User: The target is tetratricopeptide repeat protein 32 from Neognathae, possibly just one domain: MQREAAAGGTTELLAAAHAQFAARQFAEAEELYSRFIAGSAGTDRDLATALNNRGQIKYLRVDFDAAMEDYTAAIQSQPAFEVPYYNRGLVLYRYGVWRLSLMGLQLGTG

The starting design is a 90-residue minibinder: NSEFARKIYGLAEAVVDVVENADSSDPDEVDERLEELLEQAEELKEEILEAINDADDPEEEEELEESLDKIIEIIFMIKQFRKKRRERRQ

Co-folded model of the target and the binder:
Amino acid sequence: MQREAAAGGTTELLAAAHAQFAARQFAEAEELYSRFIAGSAGTDRDLATALNNRGQIKYLRVDFDAAMEDYTAAIQSQPAFEVPYYNRGLVLYRYGVWRLSLMGLQLGTG
Amino acid sequence: NSEFARKIYGLAEAVVDVVENADSSDPDEVDERLEELLEQAEELKEEILEAINDADDPEEEEELEESLDKIIEIIFMIKQFRKKRRERRQ
Repeated sequence: MQREAAAGGTTELLAAAHAQFAARQFAEAEELYSRFIAGSAGTDRDLATALNNRGQIKYLRVDFDAAMEDYTAAIQSQPAFEVPYYNRGLVLYRYGVWRLSLMGLQLGTG
Repeated sequence: NSEFARKIYGLAEAVVDVVENADSSDPDEVDERLEELLEQAEELKEEILEAINDADDPEEEEELEESLDKIIEIIFMIKQFRKKRRERRQ
């Protein structure tokens, strides 16, 4: 019994996204990951990887809210995948530093 | 690498200056200054990313990654302050 080819291009799409990401072609990588994610044909690990990597692209452009959404979705897709937990921790660290800097401005200079 | 550190420090000082004087300054001038600083920081981030892409030496790459972390923090602070200003004016 032959599986329908509707999901057949998904593996090639993910591979192209990874190649663009590795080449630091972030805009193209983001678009390819988004197409892969919308298709939802890959494994839970593949989806988690695509979400994590798209989140890293959003992090690099300093869109932390959007990065957090992708990291959280990656965790939900594959809870055993550790990378997006670390990446989400980086975003939380940045928000923590911001709050401490705000408190420092209120308390004066050291 | 020391040139990136110098530019990052200069940007950080400029951001602190704008934030500390924002309430006593013309709001439109503050907004223009924040936009200028954001553009400068984004350009520096792109320069650092390009340098990371070109780096062959692991020690150089590590120093550049540290610079990248710092410039990302500065960009985030500018964006958060602009967001806070918009919310207060609403």

Where do they meet?

Advisor: Binder helices 2 and 3 lie against a mostly helical target surface, including hydrophobic L60, V62, F64, Y95 and W98 and positively charged R24, R61 and R94. All structures and outcomes here are computed, not measured.

User: Each step mutates the best design so far. What about I to Y at position 52, I to D at 72 and K to H at 79? I52 grazes target R24, I72 rests on target Y59, V62 and F64, and K79 hydrogen-bonds to the target backbone at R61 and V62.

Advisor: Predicted affinity falls, and no reliable pose emerges. Burying a charge at 72 is a plausible cause.

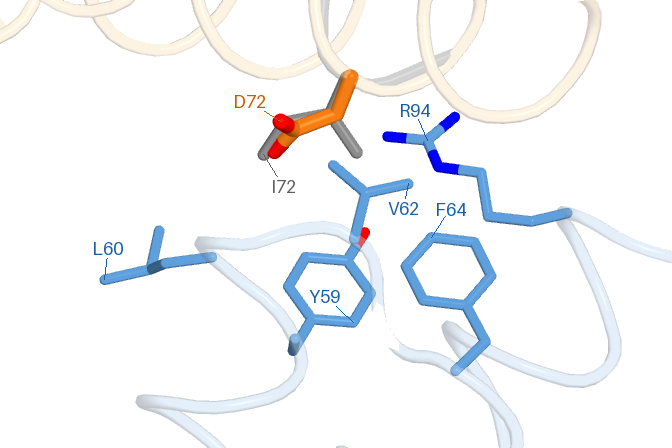
Position 72, I to D, overlaid on the earlier pose near target Y59, V62 and F64, with old side chains gray, new ones orange and target residues blue. Dashes in these pictures mark polar contacts in a single prediction; the discussion ignores those that don't recur across predictions.

User: V to A at position 16 and K to Q at 84? V16 has no steady contact; K84 brushes target L102.

Advisor: These are expected to help, and both carry forward. A16 makes no steady contact and Q84 only skims target W98 and L102, leaving the gain unexplained.

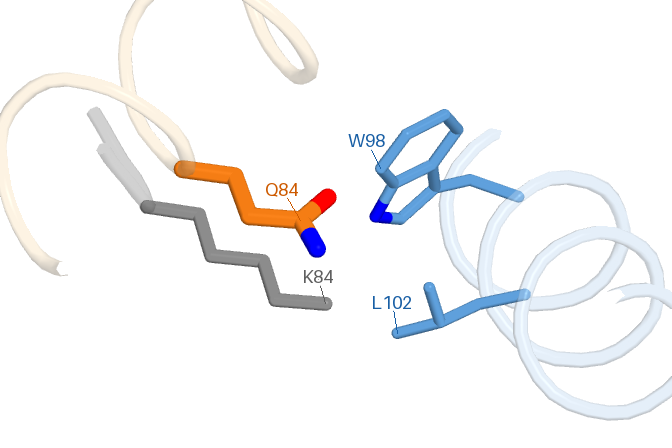
Position 84, K to Q, beside target W98 and L102.

User: I to L at position 72 and F to E at 76? I72 sits on target Y59, V62 and F64; F76 on target V62, F64, R94, Y95 and W98.

Advisor: The modelled interaction gets much weaker, with no dependable pose. Glutamate probably suits this hydrophobic patch poorly.

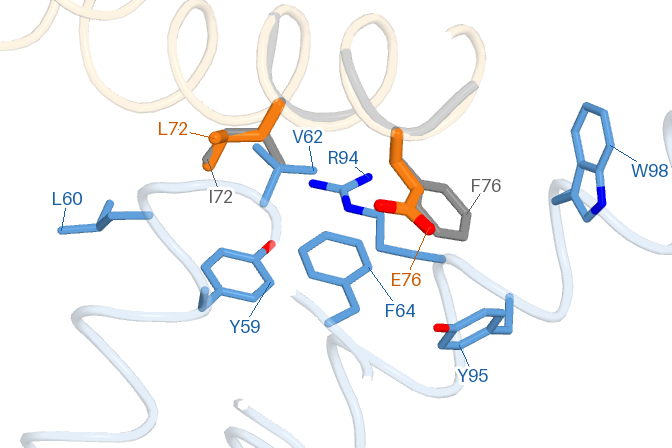
Positions 72, I to L, and 76, F to E, overlaid on the earlier pose near target V62, F64 and Y95.

User: E to D at position 73, F to Q at 76 and Q to F at 80? E73 salt-bridges target R94, F76 covers the hydrophobic patch, and Q80 leans on target W98.

Advisor: This comes out far behind in the prediction, its placement uncertain. Glutamine lacks the ring's nonpolar surface, and the shorter aspartate may miss R94.

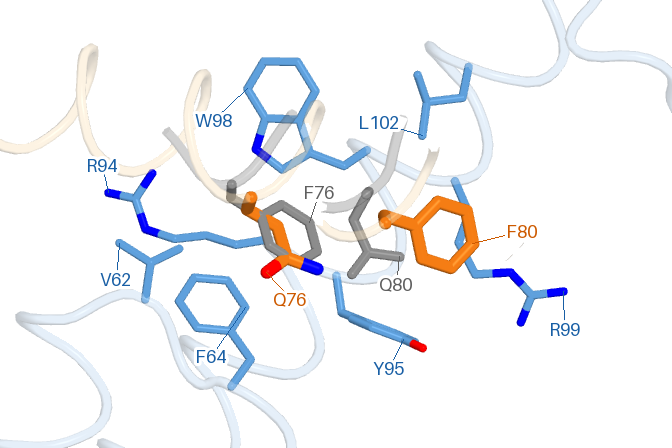
Positions 76, F to Q, and 80, Q to F, near target F64, Y95 and W98.

User: K to A at position 45 and F to I at 76? K45 hydrogen-bonds to target L60's backbone; F76 occupies the patch.

Advisor: Predicted affinity drops sharply, and the pose is unresolved. Alanine's side chain cannot hydrogen-bond, and branched isoleucine may fit poorly despite being hydrophobic.

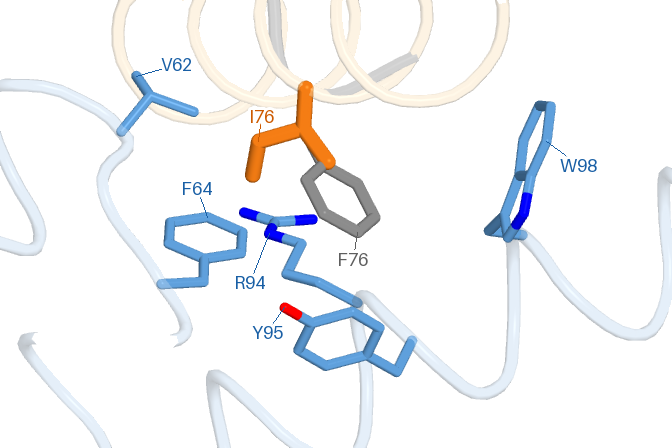
Position 76, F to I, overlaid on the earlier pose near target F64 and Y95.

User: D to L at position 69, F to Q at 81 and K to Y at 83? D69 salt-bridges target R94, while F81 and K83 graze target W98 and D65, respectively.

Advisor: The variant is predicted to bind far more weakly, without a trustworthy pose. Losing the charge pair may contribute.

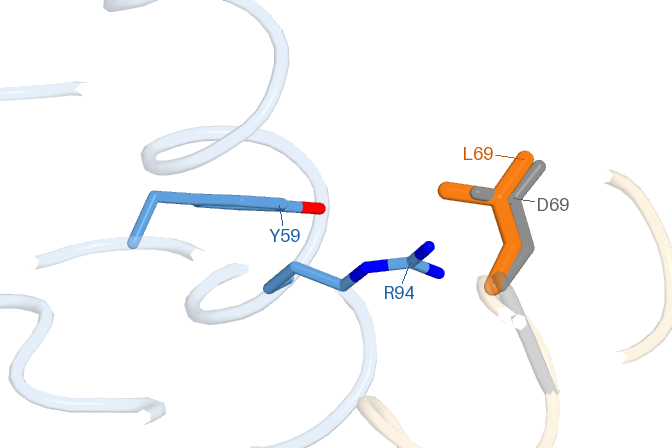
Position 69, D to L, overlaid on the earlier pose near target Y59 and R94.

User: I to M at position 75 and Q to E at 80? They contact target V62 and W98, respectively.

Advisor: The pair is expected to hurt, and the docking is uncertain. A charge against tryptophan, or a more flexible chain against valine, could be responsible.

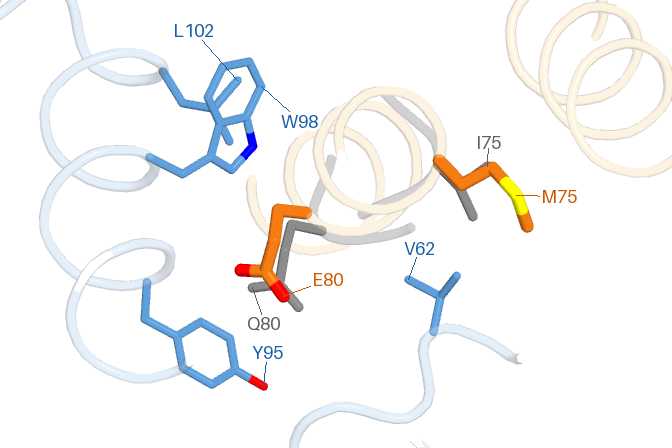
Positions 75, I to M, and 80, Q to E, near target V62 and W98.

User: K to Y at position 45, N to P at 53 and K to M at 83? K45 bonds to target L60's backbone, N53 rests on target R24, and K83 brushes target D65.

Advisor: The modelled interaction weakens greatly, with no settled pose. Proline may distort binder helix 2.

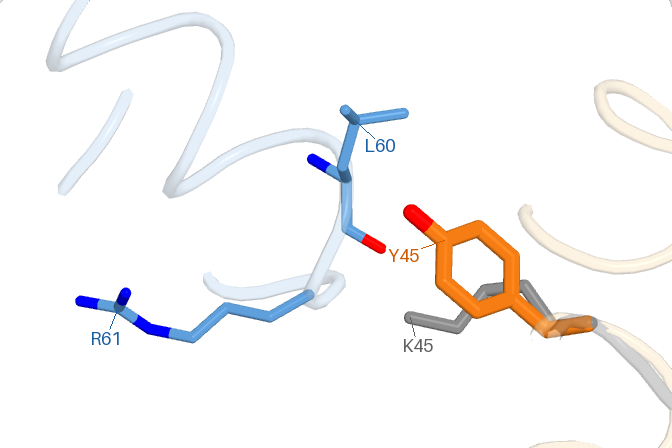
Position 45, K to Y, overlaid on the earlier pose near target L60 and R61.

User: K to R at position 45 and D to T at 69? The originals bond to target L60's backbone and pair with target R94, respectively.

Advisor: Predicted affinity falls, and the placement is unclear. Arginine can still donate hydrogen bonds, but threonine cannot form a salt bridge, which may matter.

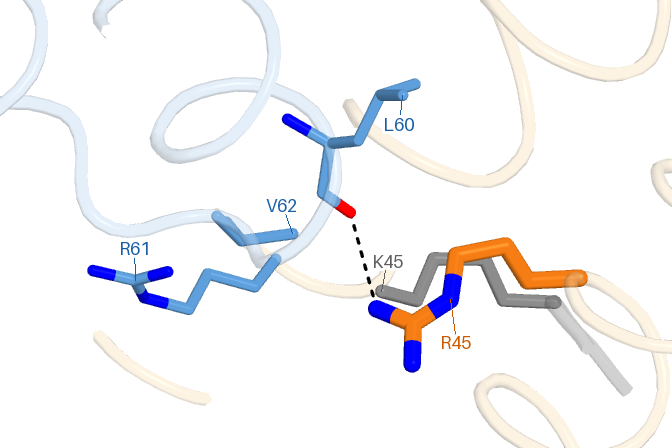
Position 45, K to R, near target L60, R61 and V62.

User: L to F at position 68, F to M at 76 and K to I at 79? L68 skims target L60, F76 fills the patch, and K79 bonds to the target backbone at R61 and V62, also resting on V62.

Advisor: These are expected to hurt badly, and no reliable pose appears. Losing both the ring and lysine's hydrogen bonds is probably costly.

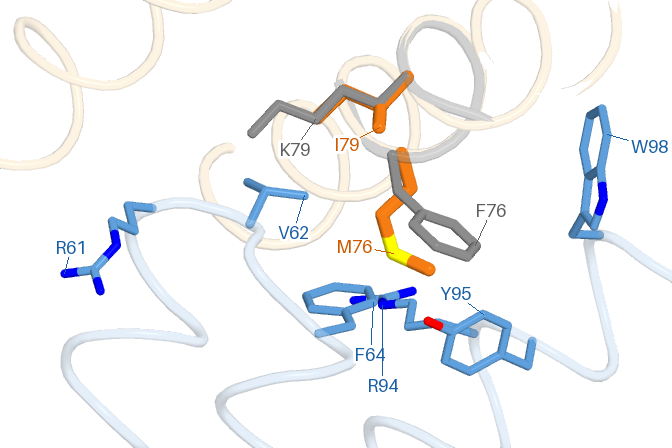
Positions 76, F to M, and 79, K to I, overlaid on the earlier pose near target R61, V62 and F64.

User: K to L at position 45, N to D at 53 and D to T at 69? The originals meet target L60, R24 and R94, respectively.

Advisor: The design lands far behind in the prediction, its pose undetermined. Any attraction between D53 and target R24 apparently cannot offset removing two polar links.

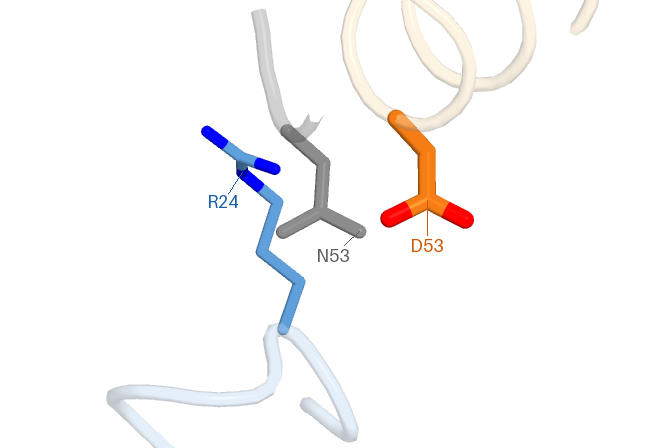
Position 53, N to D, beside target R24.

User: D to A at position 17, L to D at 49 and R to K at 86? Only L49 touches the target, lightly, at R24 and L60.

Advisor: Predicted affinity falls. D49 salt-bridges target R24, binder N53 hydrogen-bonds to it, and binder M77 meets target W98. However, binder F76 loses target V62, and binder K79 its bond to target R61. The new charge pair may come at the expense of central contacts.

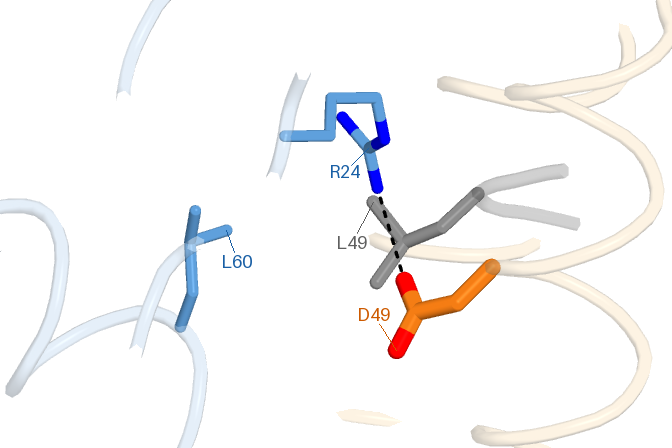
Position 49, L to D, near target R24 and L60.

User: V to I at position 19, L to F at 49 and I to L at 52? V19 grazes target L105, L49 grazes target R24 and L60, and I52 has no steady contact.

Advisor: This is predicted to bind more tightly and becomes the best design so far. I19 now packs against target L105, F49 against target F26 and L60, and L52 against target R24. Broader nonpolar contact probably helps, though no mutation is tested alone.

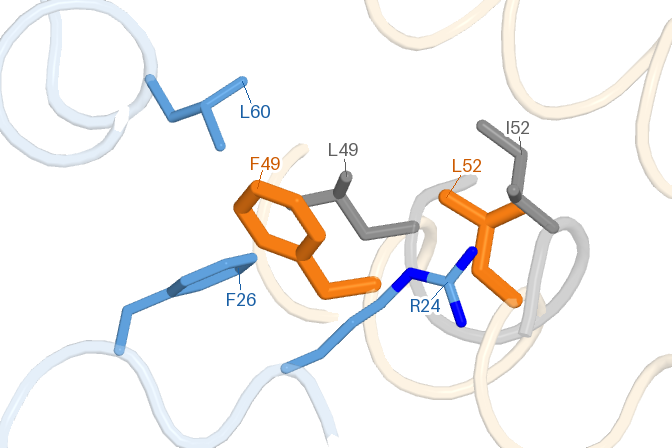
Positions 49, L to F, and 52, I to L, near target R24, F26 and L60.

User: F to I at position 49, I to F at 72 and F to W at 76? F49 contacts target F26 and L60; I72, target Y59, L60, V62 and F64; F76, target V62, F64, R94 and Y95.

Advisor: The modelled interaction gets far weaker, with no credible pose. Two enlarged side chains may crowd the center.

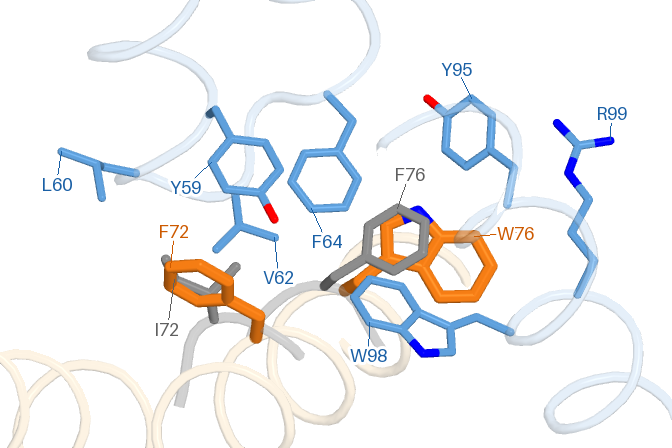
Positions 72, I to F, and 76, F to W, near target V62, F64 and Y95.

User: I to T at position 19, N to S at 53 and I to L at 75? I19 rests on target L105, N53 brushes target A23 and R24, and I75 contacts target V62.

Advisor: Predicted affinity is about unchanged, so none carries forward. T19 and S53 lack steady contacts, while L75 keeps target V62, against which binder K79 trades a hydrogen bond for packing. These positions seem fairly tolerant.

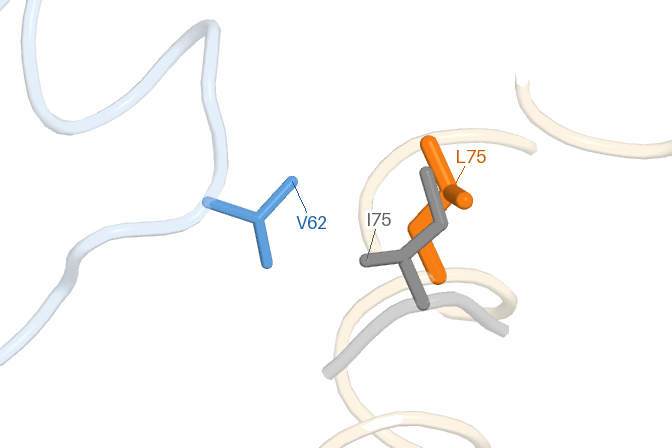
Position 75, I to L, beside target V62.

User: A to Y at position 12, E to R at 20 and K to Q at 45? A12 has no steady contact, E20 skims target L105, and K45 bonds to target L60's backbone.

Advisor: Predicted affinity rises greatly, and all three are kept. Y12 makes no steady contact, R20 reaches target T109, and Q45 preserves the backbone bond. Binder A16 and I19 gain target L105 and W98, respectively, while binder K79 swaps its bond to target V62 for packing. Closer engagement of helix 1 may explain the gain, as may removing a positive charge near target R61.

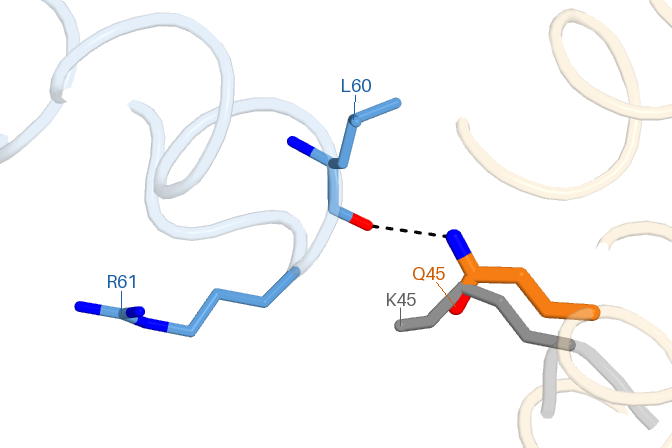
Position 45, K to Q, near target L60 and R61.

User: S to E at position 2 and M to L at 77? S2 has no steady contact; M77 lies against target W98.

Advisor: This comes out far behind in the prediction. E2 stays uninvolved, and L77 only grazes W98. Binder I19, R20 and I72 lose target W98, T109 and L60, respectively, although I19 gains target L102 and binder Q84 hydrogen-bonds to target Q106. Methionine's longer reach may help seat the interface.

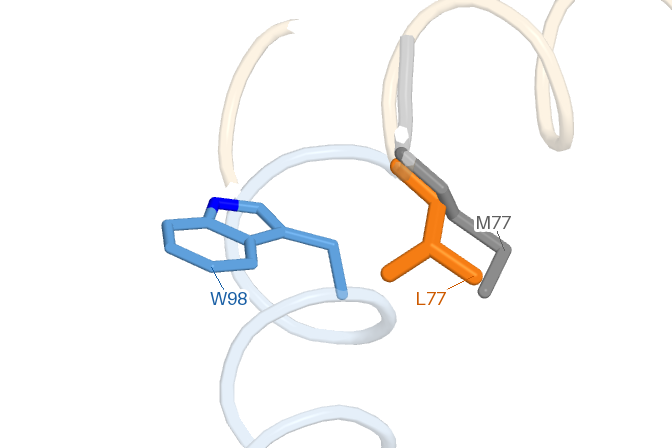
Position 77, M to L, beside target W98.

User: Which design is best overall, and what does this target want?

Advisor: The design combining the mutations at 16 and 84; 19, 49 and 52; and 12, 20 and 45 is predicted to bind far more tightly than the start, with a confidently modelled interface: NSEFARKIYGLYEAVADVIRNADSSDPDEVDERLEELLEQAEELQEEIFEALNDADDPEEEEELEESLDKIIEIIFMIKQFRKQRRERRQ

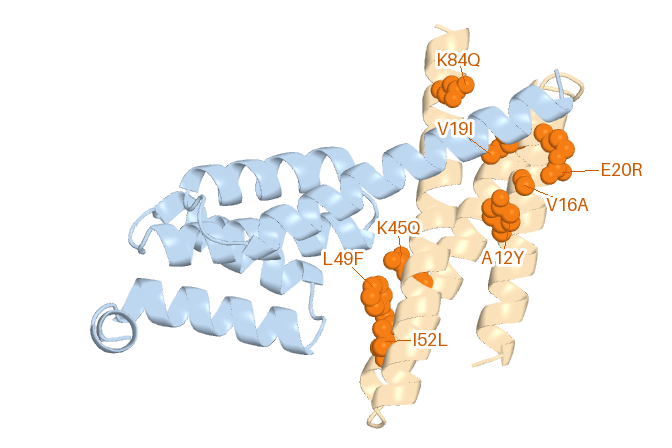
The final complex, target pale blue and binder pale orange, with changed side chains as orange spheres.

The predictions favor a hydrophobic center, with binder I72 and F76 on target V62 and F64 and a branched aliphatic residue at 75. Around it, they favor binder F49 on target F26 and L60; binder I19, M77, Q80 and F81 around target W98; and binder A16 and R20 on target L105 and T109. Polar support comes from binder Q45 and K79 bonding to the target backbone, binder N53 meeting target R24, and acidic binder E73 pairing with target R94.

The predictions argue against replacing binder F76, adding charge or bulk at 72, placing an acid at 49 or 80, shortening M77, removing the acid at 69, or putting proline in helix 2. Because the mutations come in groups, each individual preference remains an inference.